User: The target is an ArsR family transcriptional regulator from Methanosalsum.

Target sequence: MNDEENKSLKHEWIQKMKSEGKIDKNPTKDHESGLKTLQNPTRRKILQVLTKTPRTLDEIKKELVIDKMQAKFHLEMLEASLFIEQTTKDNNHYYILSPRGKGYIDNAKMGK

Starting minibinder sequence: SEKEISEEIIGNIAFSYWSLKKFAEEAIEKAKEGKAEEAIKELKEIIELAIKDIEDFFEEKIKELAAQ

This is the structural model for those sequences.
Amino acid sequence: MNDEENKSLKHEWIQKMKSEGKIDKNPTKDHESGLKTLQNPTRRKILQVLTKTPRTLDEIKKELVIDKMQAKFHLEMLEASLFIEQTTKDNNHYYILSPRGKGYIDNAKMGK
Amino acid sequence: SEKEISEEIIGNIAFSYWSLKKFAEEAIEKAKEGKAEEAIKELKEIIELAIKDIEDFFEEKIKELAAQ
Repeated sequence: MNDEENKSLKHEWIQKMKSEGKIDKNPTKDHESGLKTLQNPTRRKILQVLTKTPRTLDEIKKELVIDKMQAKFHLEMLEASLFIEQTTKDNNHYYILSPRGKGYIDNAKMGK
Repeated sequence: SEKEISEEIIGNIAFSYWSLKKFAEEAIEKAKEGKAEEAIKELKEIIELAIKDIEDFFEEKIKELAAQ
């Protein structure tokens, strides 16, 4: 998927979130506030881990070597900032990158 | 500017508050299930994490202001 298609999918995702009431305020300010939450290195590491596969809470705990409440806190901050989403597979809850989270990771690998 | 940094700090605190609301709702559900002691303990841990997150953000922004 090239950068132009990725940007288009991100814009479509933003419009969908607005229509579902999940982005109900000034989206430019919400985006800027969300980017500030990524100044925390643990949250950046979580995004990096999720680029490879969806992960459960327990898998994120183990990968980052943090306790359950730390993992829950950081995952909630990322989800509230719309960098990650939850999905259910085989009755398990997984975290996945949202289009915003994927966009951040793609930008962090700048040099392309 | 000092005003822009002030607004960023206030916004970060407001954002952290919204996240704490979800954890408070979870604690209420645990209390309804008869697990109030566990719920209080977990909520306290989350509040401490949120405070640390806000403190780290403050320190970073104060350093930015001092470097101007």

Reply: All structures and binding outcomes here are predictions, with no affinity measurements behind them.

User: What happens in the first round, when the binder goes from alanine 50 to arginine?

Reply: Ala50, in the binder's second helix, rests against target Phe73. The variant ranks lower than the start. It has no reliable pose, but a long, charged side chain probably fits poorly where a methyl group meets an aromatic ring.

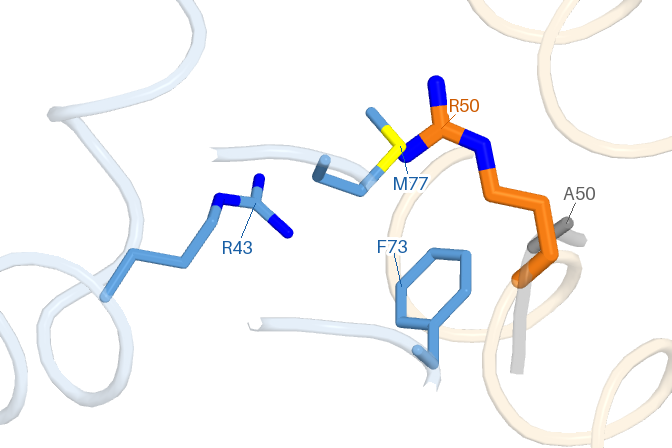
Alanine 50 to arginine, overlaid on the earlier pose near target Arg43, Phe73 and Met77, with the old side chain gray, the new one orange and target residues blue. Each close-up shows one of several predicted models, with close polar atoms joined by dashes; the text follows the consensus of the predictions, so the two can differ.

User: What about phenylalanine 23 to tryptophan?

Reply: Phe23, in the binder's first helix, lies against target Lys72, Phe73 and Glu76. This substitution comes out behind in the prediction. The binder cannot be placed with confidence, so it is only an inference that the larger ring crowds this patch.

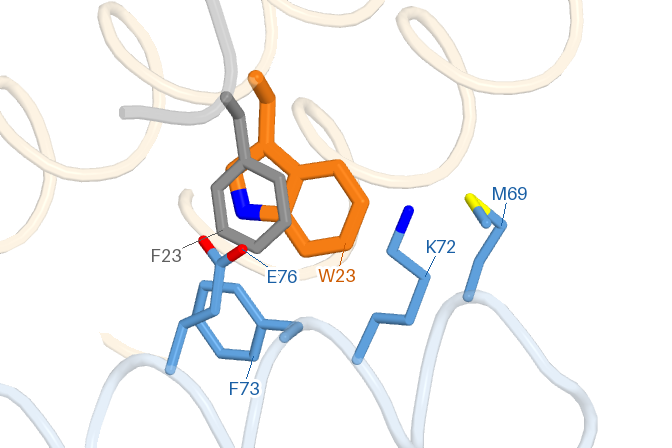
Phenylalanine 23 to tryptophan, with target Met69, Lys72, Phe73 and Glu76.

User: And glutamate 42 to valine?

Reply: Binder Glu42 touches target Met69 from the second helix. Valine ranks far lower, and no dependable pose emerges. Its short, branched side chain may lack glutamate's reach, and it generally suits a helix less well.

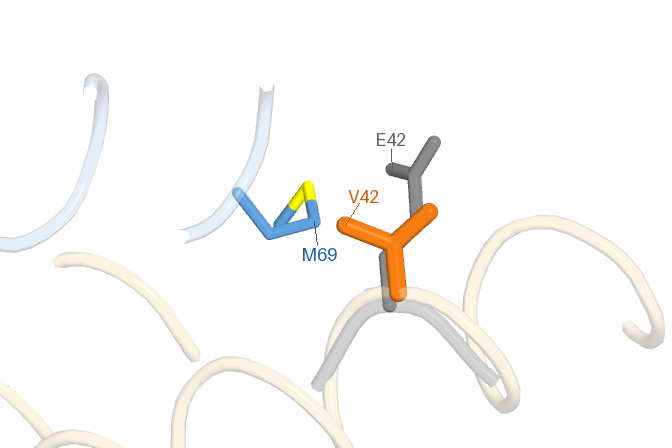
Glutamate 42 to valine, overlaid on the earlier pose beside target Met69.

User: How does glutamate 8 to glycine fare?

Reply: Glu8, early in the binder's first helix, forms a salt bridge with target Lys36. The prediction is about level, so the start remains the current lead. Glycine hardly reaches Lys36, which suggests that the bridge adds little, as is common for charge pairs exposed to water.

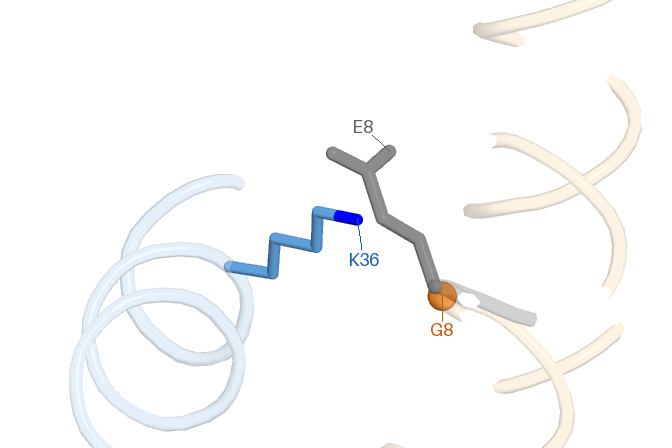
Glutamate 8 to glycine near target Lys36, with the old binder overlaid on the new pose.

User: What does leucine 49 to tyrosine do?

Reply: Leu49, on the binder's second helix, contacts target Gln70 and Phe73. The variant ranks about the same and is not kept. Tyrosine retains both contacts, adds target Met69 and Asp67, and hydrogen bonds to the latter. Elsewhere, binder Phe15 reaches target Ser33 and Gly34, and binder Lys61 hydrogen bonds to target Gln39. The extra contacts bring no clear predicted gain, perhaps because polar groups must give up water to make them.

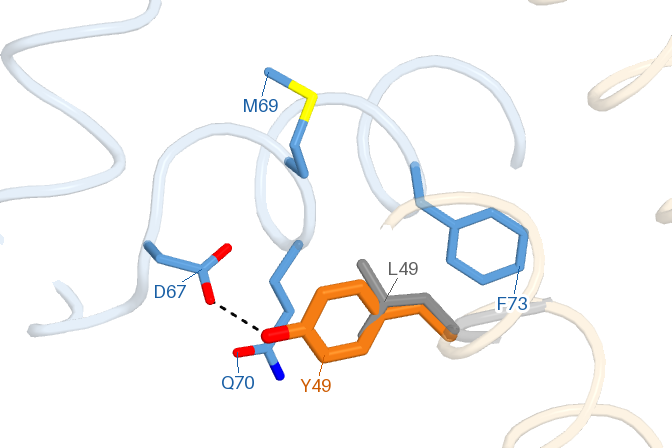
Leucine 49 to tyrosine near target Asp67, Met69, Gln70 and Phe73, with the old binder overlaid on the new pose.

User: How about glutamate 45 to phenylalanine?

Reply: Binder Glu45, in the second helix, leans on target Met69. Phenylalanine comes out behind, with no trustworthy pose to inspect. Aromatic rings often pair well with methionine, but this position may prefer a flexible side chain with a polar tip.

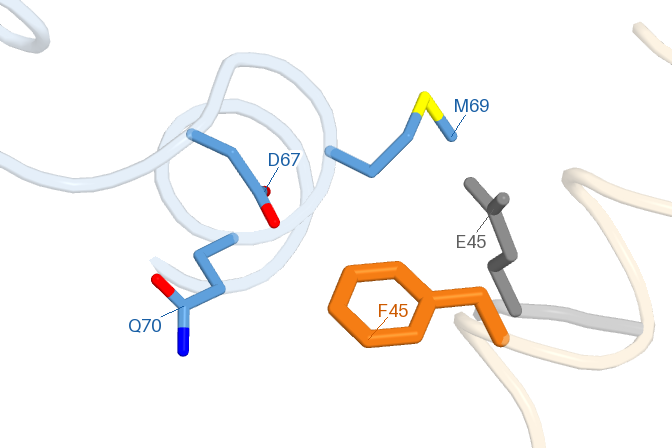
Glutamate 45 to phenylalanine, with target Asp67, Met69 and Gln70.

User: What comes of phenylalanine 15 to methionine?

Reply: Phe15, in the binder's first helix, sits against target Ala80 and Ser81. Methionine comes out ahead, and this variant becomes the current lead. It keeps both contacts, and its flexible chain may follow those small residues better than a rigid ring. Binder Lys61 also gains a hydrogen bond to target Gln39, while binder Lys30 comes near the like charge of target Lys72.

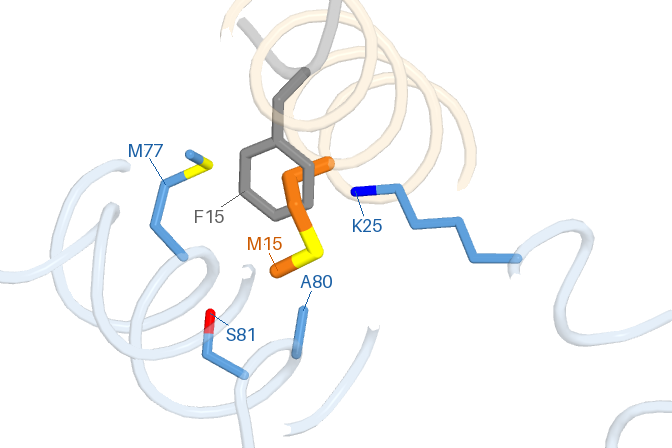
Phenylalanine 15 to methionine, with target Lys25, Met77, Ala80 and Ser81.

User: With Met15 carried forward, what about alanine 50 to proline?

Reply: Binder Ala50 is the small residue against target Phe73. Proline ranks far below the current lead and yields no convincing pose. It lacks the backbone amide hydrogen that a helix needs, so it probably distorts the second helix right at the interface.

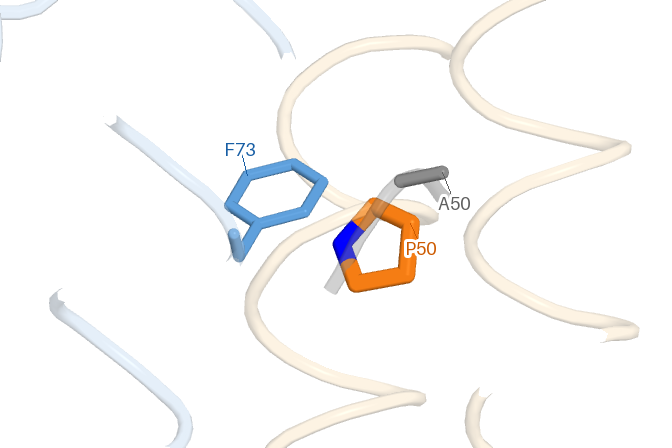
Alanine 50 to proline, beside target Phe73.

User: And glutamate 42 to tryptophan?

Reply: Binder Glu42 still rests on target Met69. The prediction puts this variant far behind, and its placement is uncertain. Since both valine and tryptophan do poorly, losing glutamate's charge or polarity may matter more than size, though the Met69 contact alone does not explain it.

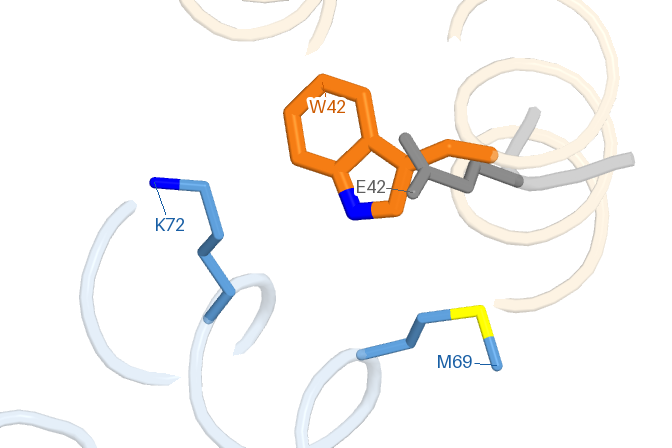
Glutamate 42 to tryptophan, with target Met69 and Lys72.

User: Where does glutamate 45 to glutamine land?

Reply: Binder Glu45 has target Met69 as its partner. This round is roughly a tie, and the current lead stands. Glutamine keeps the contact. Set beside the phenylalanine result, that suggests shape and polarity count here, while the negative charge is dispensable.

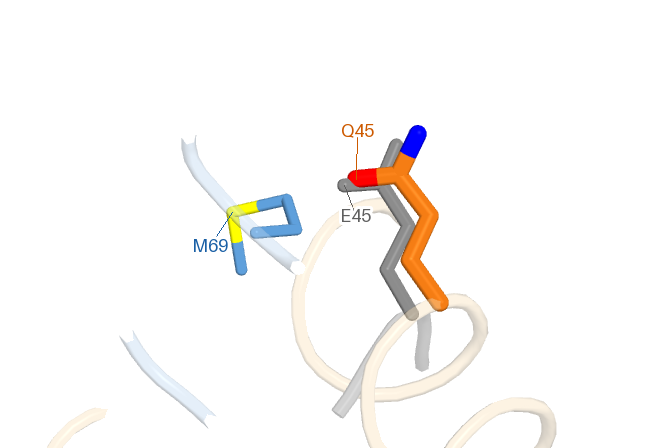
Glutamate 45 to glutamine, beside target Met69.

User: What happens with tryptophan 18 to lysine?

Reply: Trp18, on the binder's first helix, only grazes target Ala80. Lysine ranks higher and joins Met15 in the current lead. It lies against Ala80 and hydrogen bonds to that residue's backbone, and binder Lys30 is no longer close to target Lys72. The likely benefit is that a slender hydrogen bond donor replaces a bulky ring that made little contact.

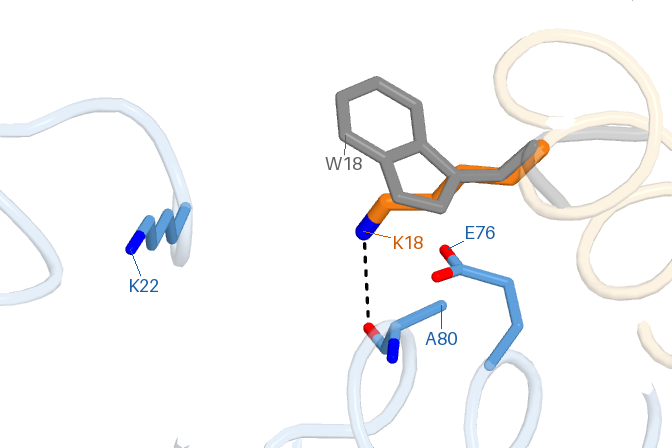
Tryptophan 18 to lysine, with the target's Lys22, Glu76 and Ala80.

User: How does the binder respond to lysine 22 to glutamate?

Reply: In the current lead, Lys22 extends from the first helix to lie along target Glu76. The charge reversal comes out behind. Glutamate scarcely meets Glu76, plausibly because it is shorter and the two negative charges repel.

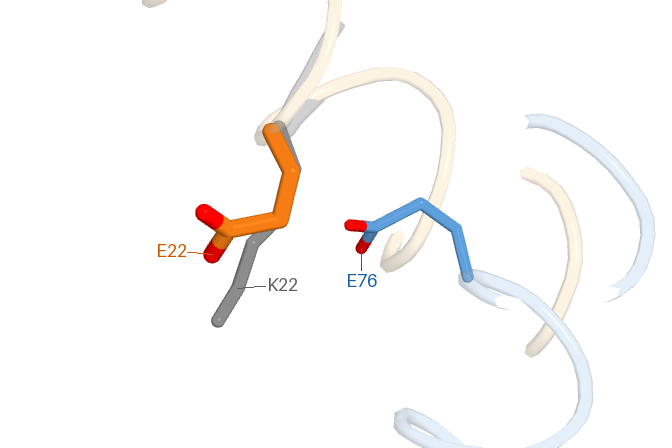
Lysine 22 to glutamate, beside target Glu76.

User: What about serine 16 to phenylalanine?

Reply: Binder Ser16, in the first helix, makes only faint contact with target Met77. The substitution ranks lower. Phenylalanine does settle against Met77, but binder Met15 loses its contact with target Ala80. The large ring may win its own contact by displacing a neighbor.

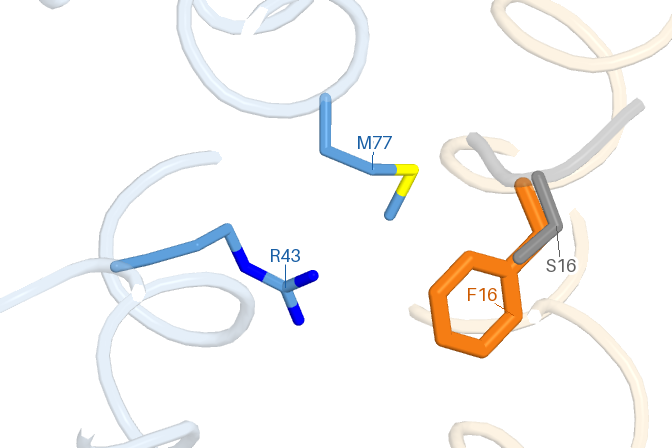
Serine 16 to phenylalanine, with target Arg43 and Met77.

User: And phenylalanine 23 to threonine?

Reply: Binder Phe23 spans target Lys72, Phe73 and Glu76. Threonine falls behind in the prediction. It hydrogen bonds to Glu76, as does binder Ser19, and binder Met15 reaches target Met77. However, the ring's packing is gone, binder Lys18 loses its backbone hydrogen bond, and binder Glu26 approaches the like charge of Glu76. With tryptophan also ranking lower, phenylalanine seems well sized for this patch.

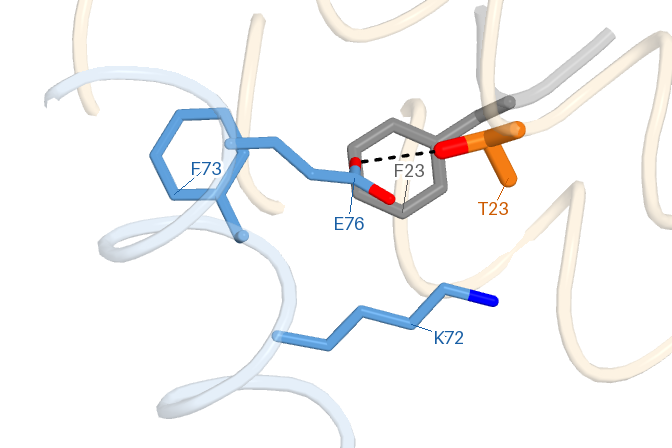
Phenylalanine 23 to threonine, with target Lys72, Phe73 and Glu76.

User: What does serine 19 to arginine give?

Reply: Ser19, in the binder's first helix, lightly brushes target Glu76, Met77 and Ala80. This variant ranks far lower. Arginine presses against all three and forms a salt bridge with Glu76, but binder Met15 loses target Ala80 and Ser81, and binder Lys18 loses its hydrogen bond to Ala80. A large residue here probably props the neighboring stretch of helix away from the target.

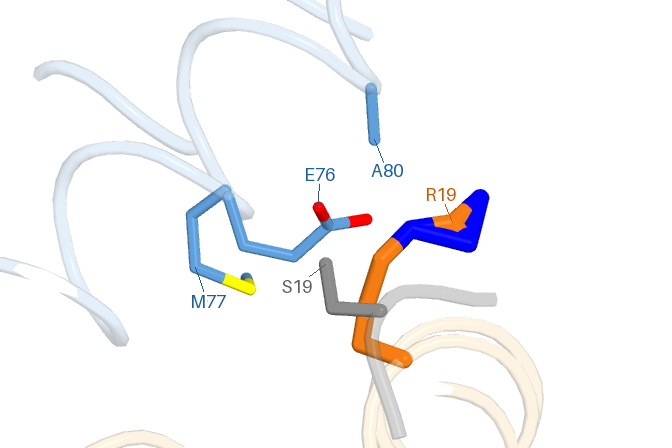
Serine 19 to arginine, with target Glu76, Met77 and Ala80.

User: How does aspartate 53 to serine turn out?

Reply: From the second helix, binder Asp53 forms a salt bridge with target Arg43, hydrogen bonds to target Asn40 and touches target Phe73. Serine comes out far behind. Only the Phe73 contact survives, which points to the carboxylate's polar interactions as the important loss.

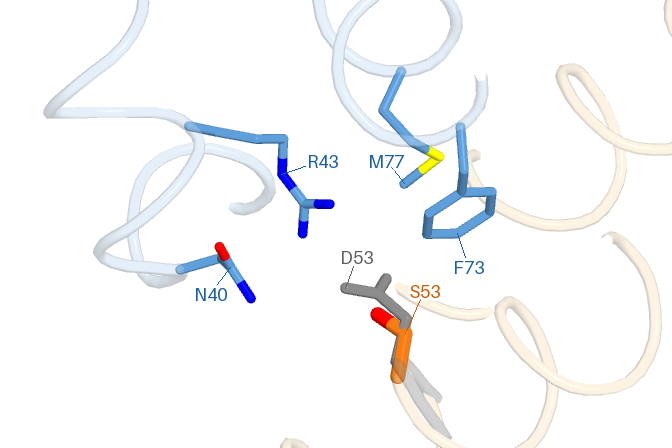
Aspartate 53 to serine, with target Asn40, Arg43, Phe73 and Met77.

User: And aspartate 53 to isoleucine?

Reply: The same binder aspartate links target Asn40, Arg43 and Phe73. Isoleucine also ranks far lower. It keeps only Phe73, and the binder shifts. Binder Ser16 and Ser19 now meet Phe73, and Ser19 hydrogen bonds to target Glu76. Meanwhile, binder Ile46 leaves Phe73, binder Met15 leaves target Ser81, and binder Lys18 loses its backbone hydrogen bond. Apparently neither a small polar group nor hydrophobic bulk replaces the negative charge facing Arg43.

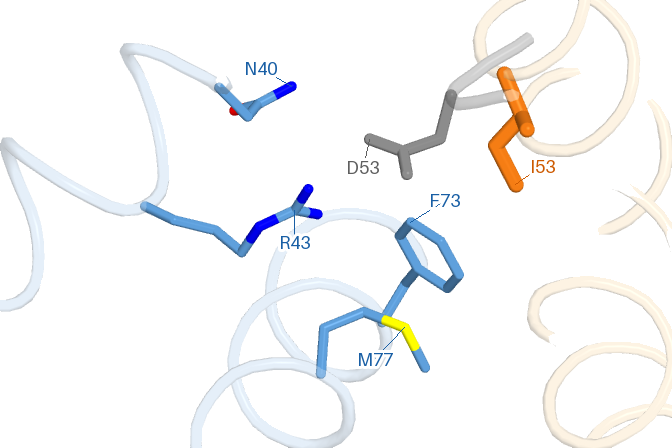
Aspartate 53 to isoleucine, with target Asn40, Arg43, Phe73 and Met77.

User: What about lysine 41 to glutamate?

Reply: Lys41, on the binder's second helix, has no consistent contact with the target. The ranking is essentially unchanged, and lysine stays. Glutamate finds no steady partner either, which is probably why reversing the charge matters so little.

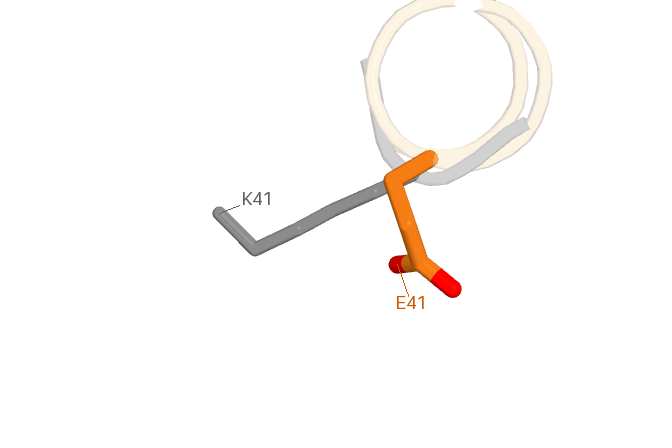
Lysine 41 to glutamate, with no target residue near enough to draw.

User: How does serine 16 to asparagine fare?

Reply: Binder Ser16 is just within reach of target Met77. Asparagine comes out ahead in the prediction and enters the current lead. It rests against Met77, and binder Met15 now does too, although binder Asp53 loses its hydrogen bond to target Asn40. A modest increase in size seems to fill the space without the disruption seen with phenylalanine.

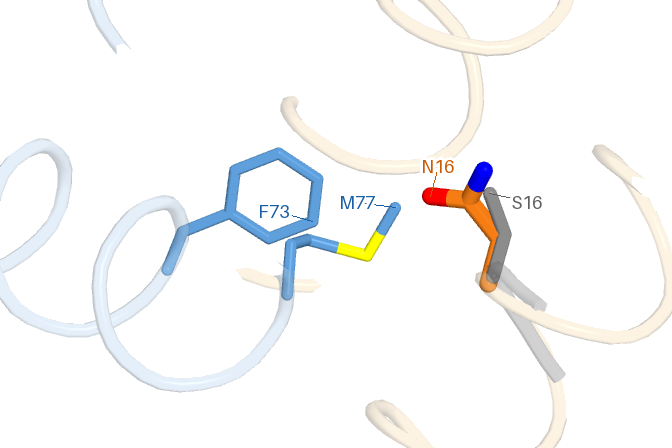
Serine 16 to asparagine, with target Phe73 and Met77.

User: Which design ranks highest overall?

Reply: It is the one combining phenylalanine 15 to methionine, tryptophan 18 to lysine and serine 16 to asparagine. It ranks far higher than the start, and its interface is predicted with confidence.

Final sequence: SEKEISEEIIGNIAMNYKSLKKFAEEAIEKAKEGKAEEAIKELKEIIELAIKDIEDFFEEKIKELAAQ

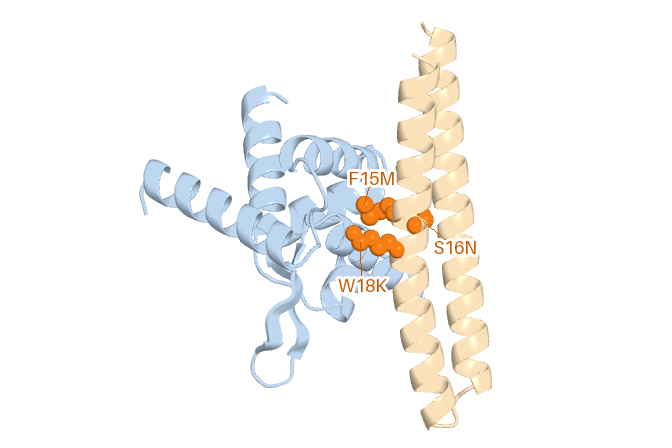
The whole final complex, with the target pale blue, the binder pale orange and the side chains that differ from the start as orange spheres.

User: What does this target want from a binder?

Reply: The predictions favor close packing around target Phe73, supplied by binder Phe23, Ile46, Leu49, Ala50 and Asp53. Among the residues tried, phenylalanine suits position 23, small, helix-friendly alanine suits 50, and aspartate suits 53. That aspartate's salt bridge to target Arg43 appears more important than its hydrogen bond to Asn40, which the top design lacks.

Along target Met77, Ala80 and Ser81, they favor flexible or modestly sized binder residues: methionine at 15, asparagine at 16, a lysine at 18 that reaches the target backbone, and a small residue at 19. They also favor a positive residue at binder position 22 facing target Glu76, and, beside target Met69, glutamate at 42 and glutamate or glutamine at 45. Binder positions 8, 41 and 49 each tolerate the one substitution tried.

The changes to avoid in the binder, going by the predictions, are proline or arginine at 50, a larger ring or a small polar residue at 23, hydrophobic replacements at 42 or 45, bulk at 16 or 19, a negative charge at 22 and loss of the charge at 53. Added contacts tend not to help when they cost the packing and hydrogen bonding around target Ala80.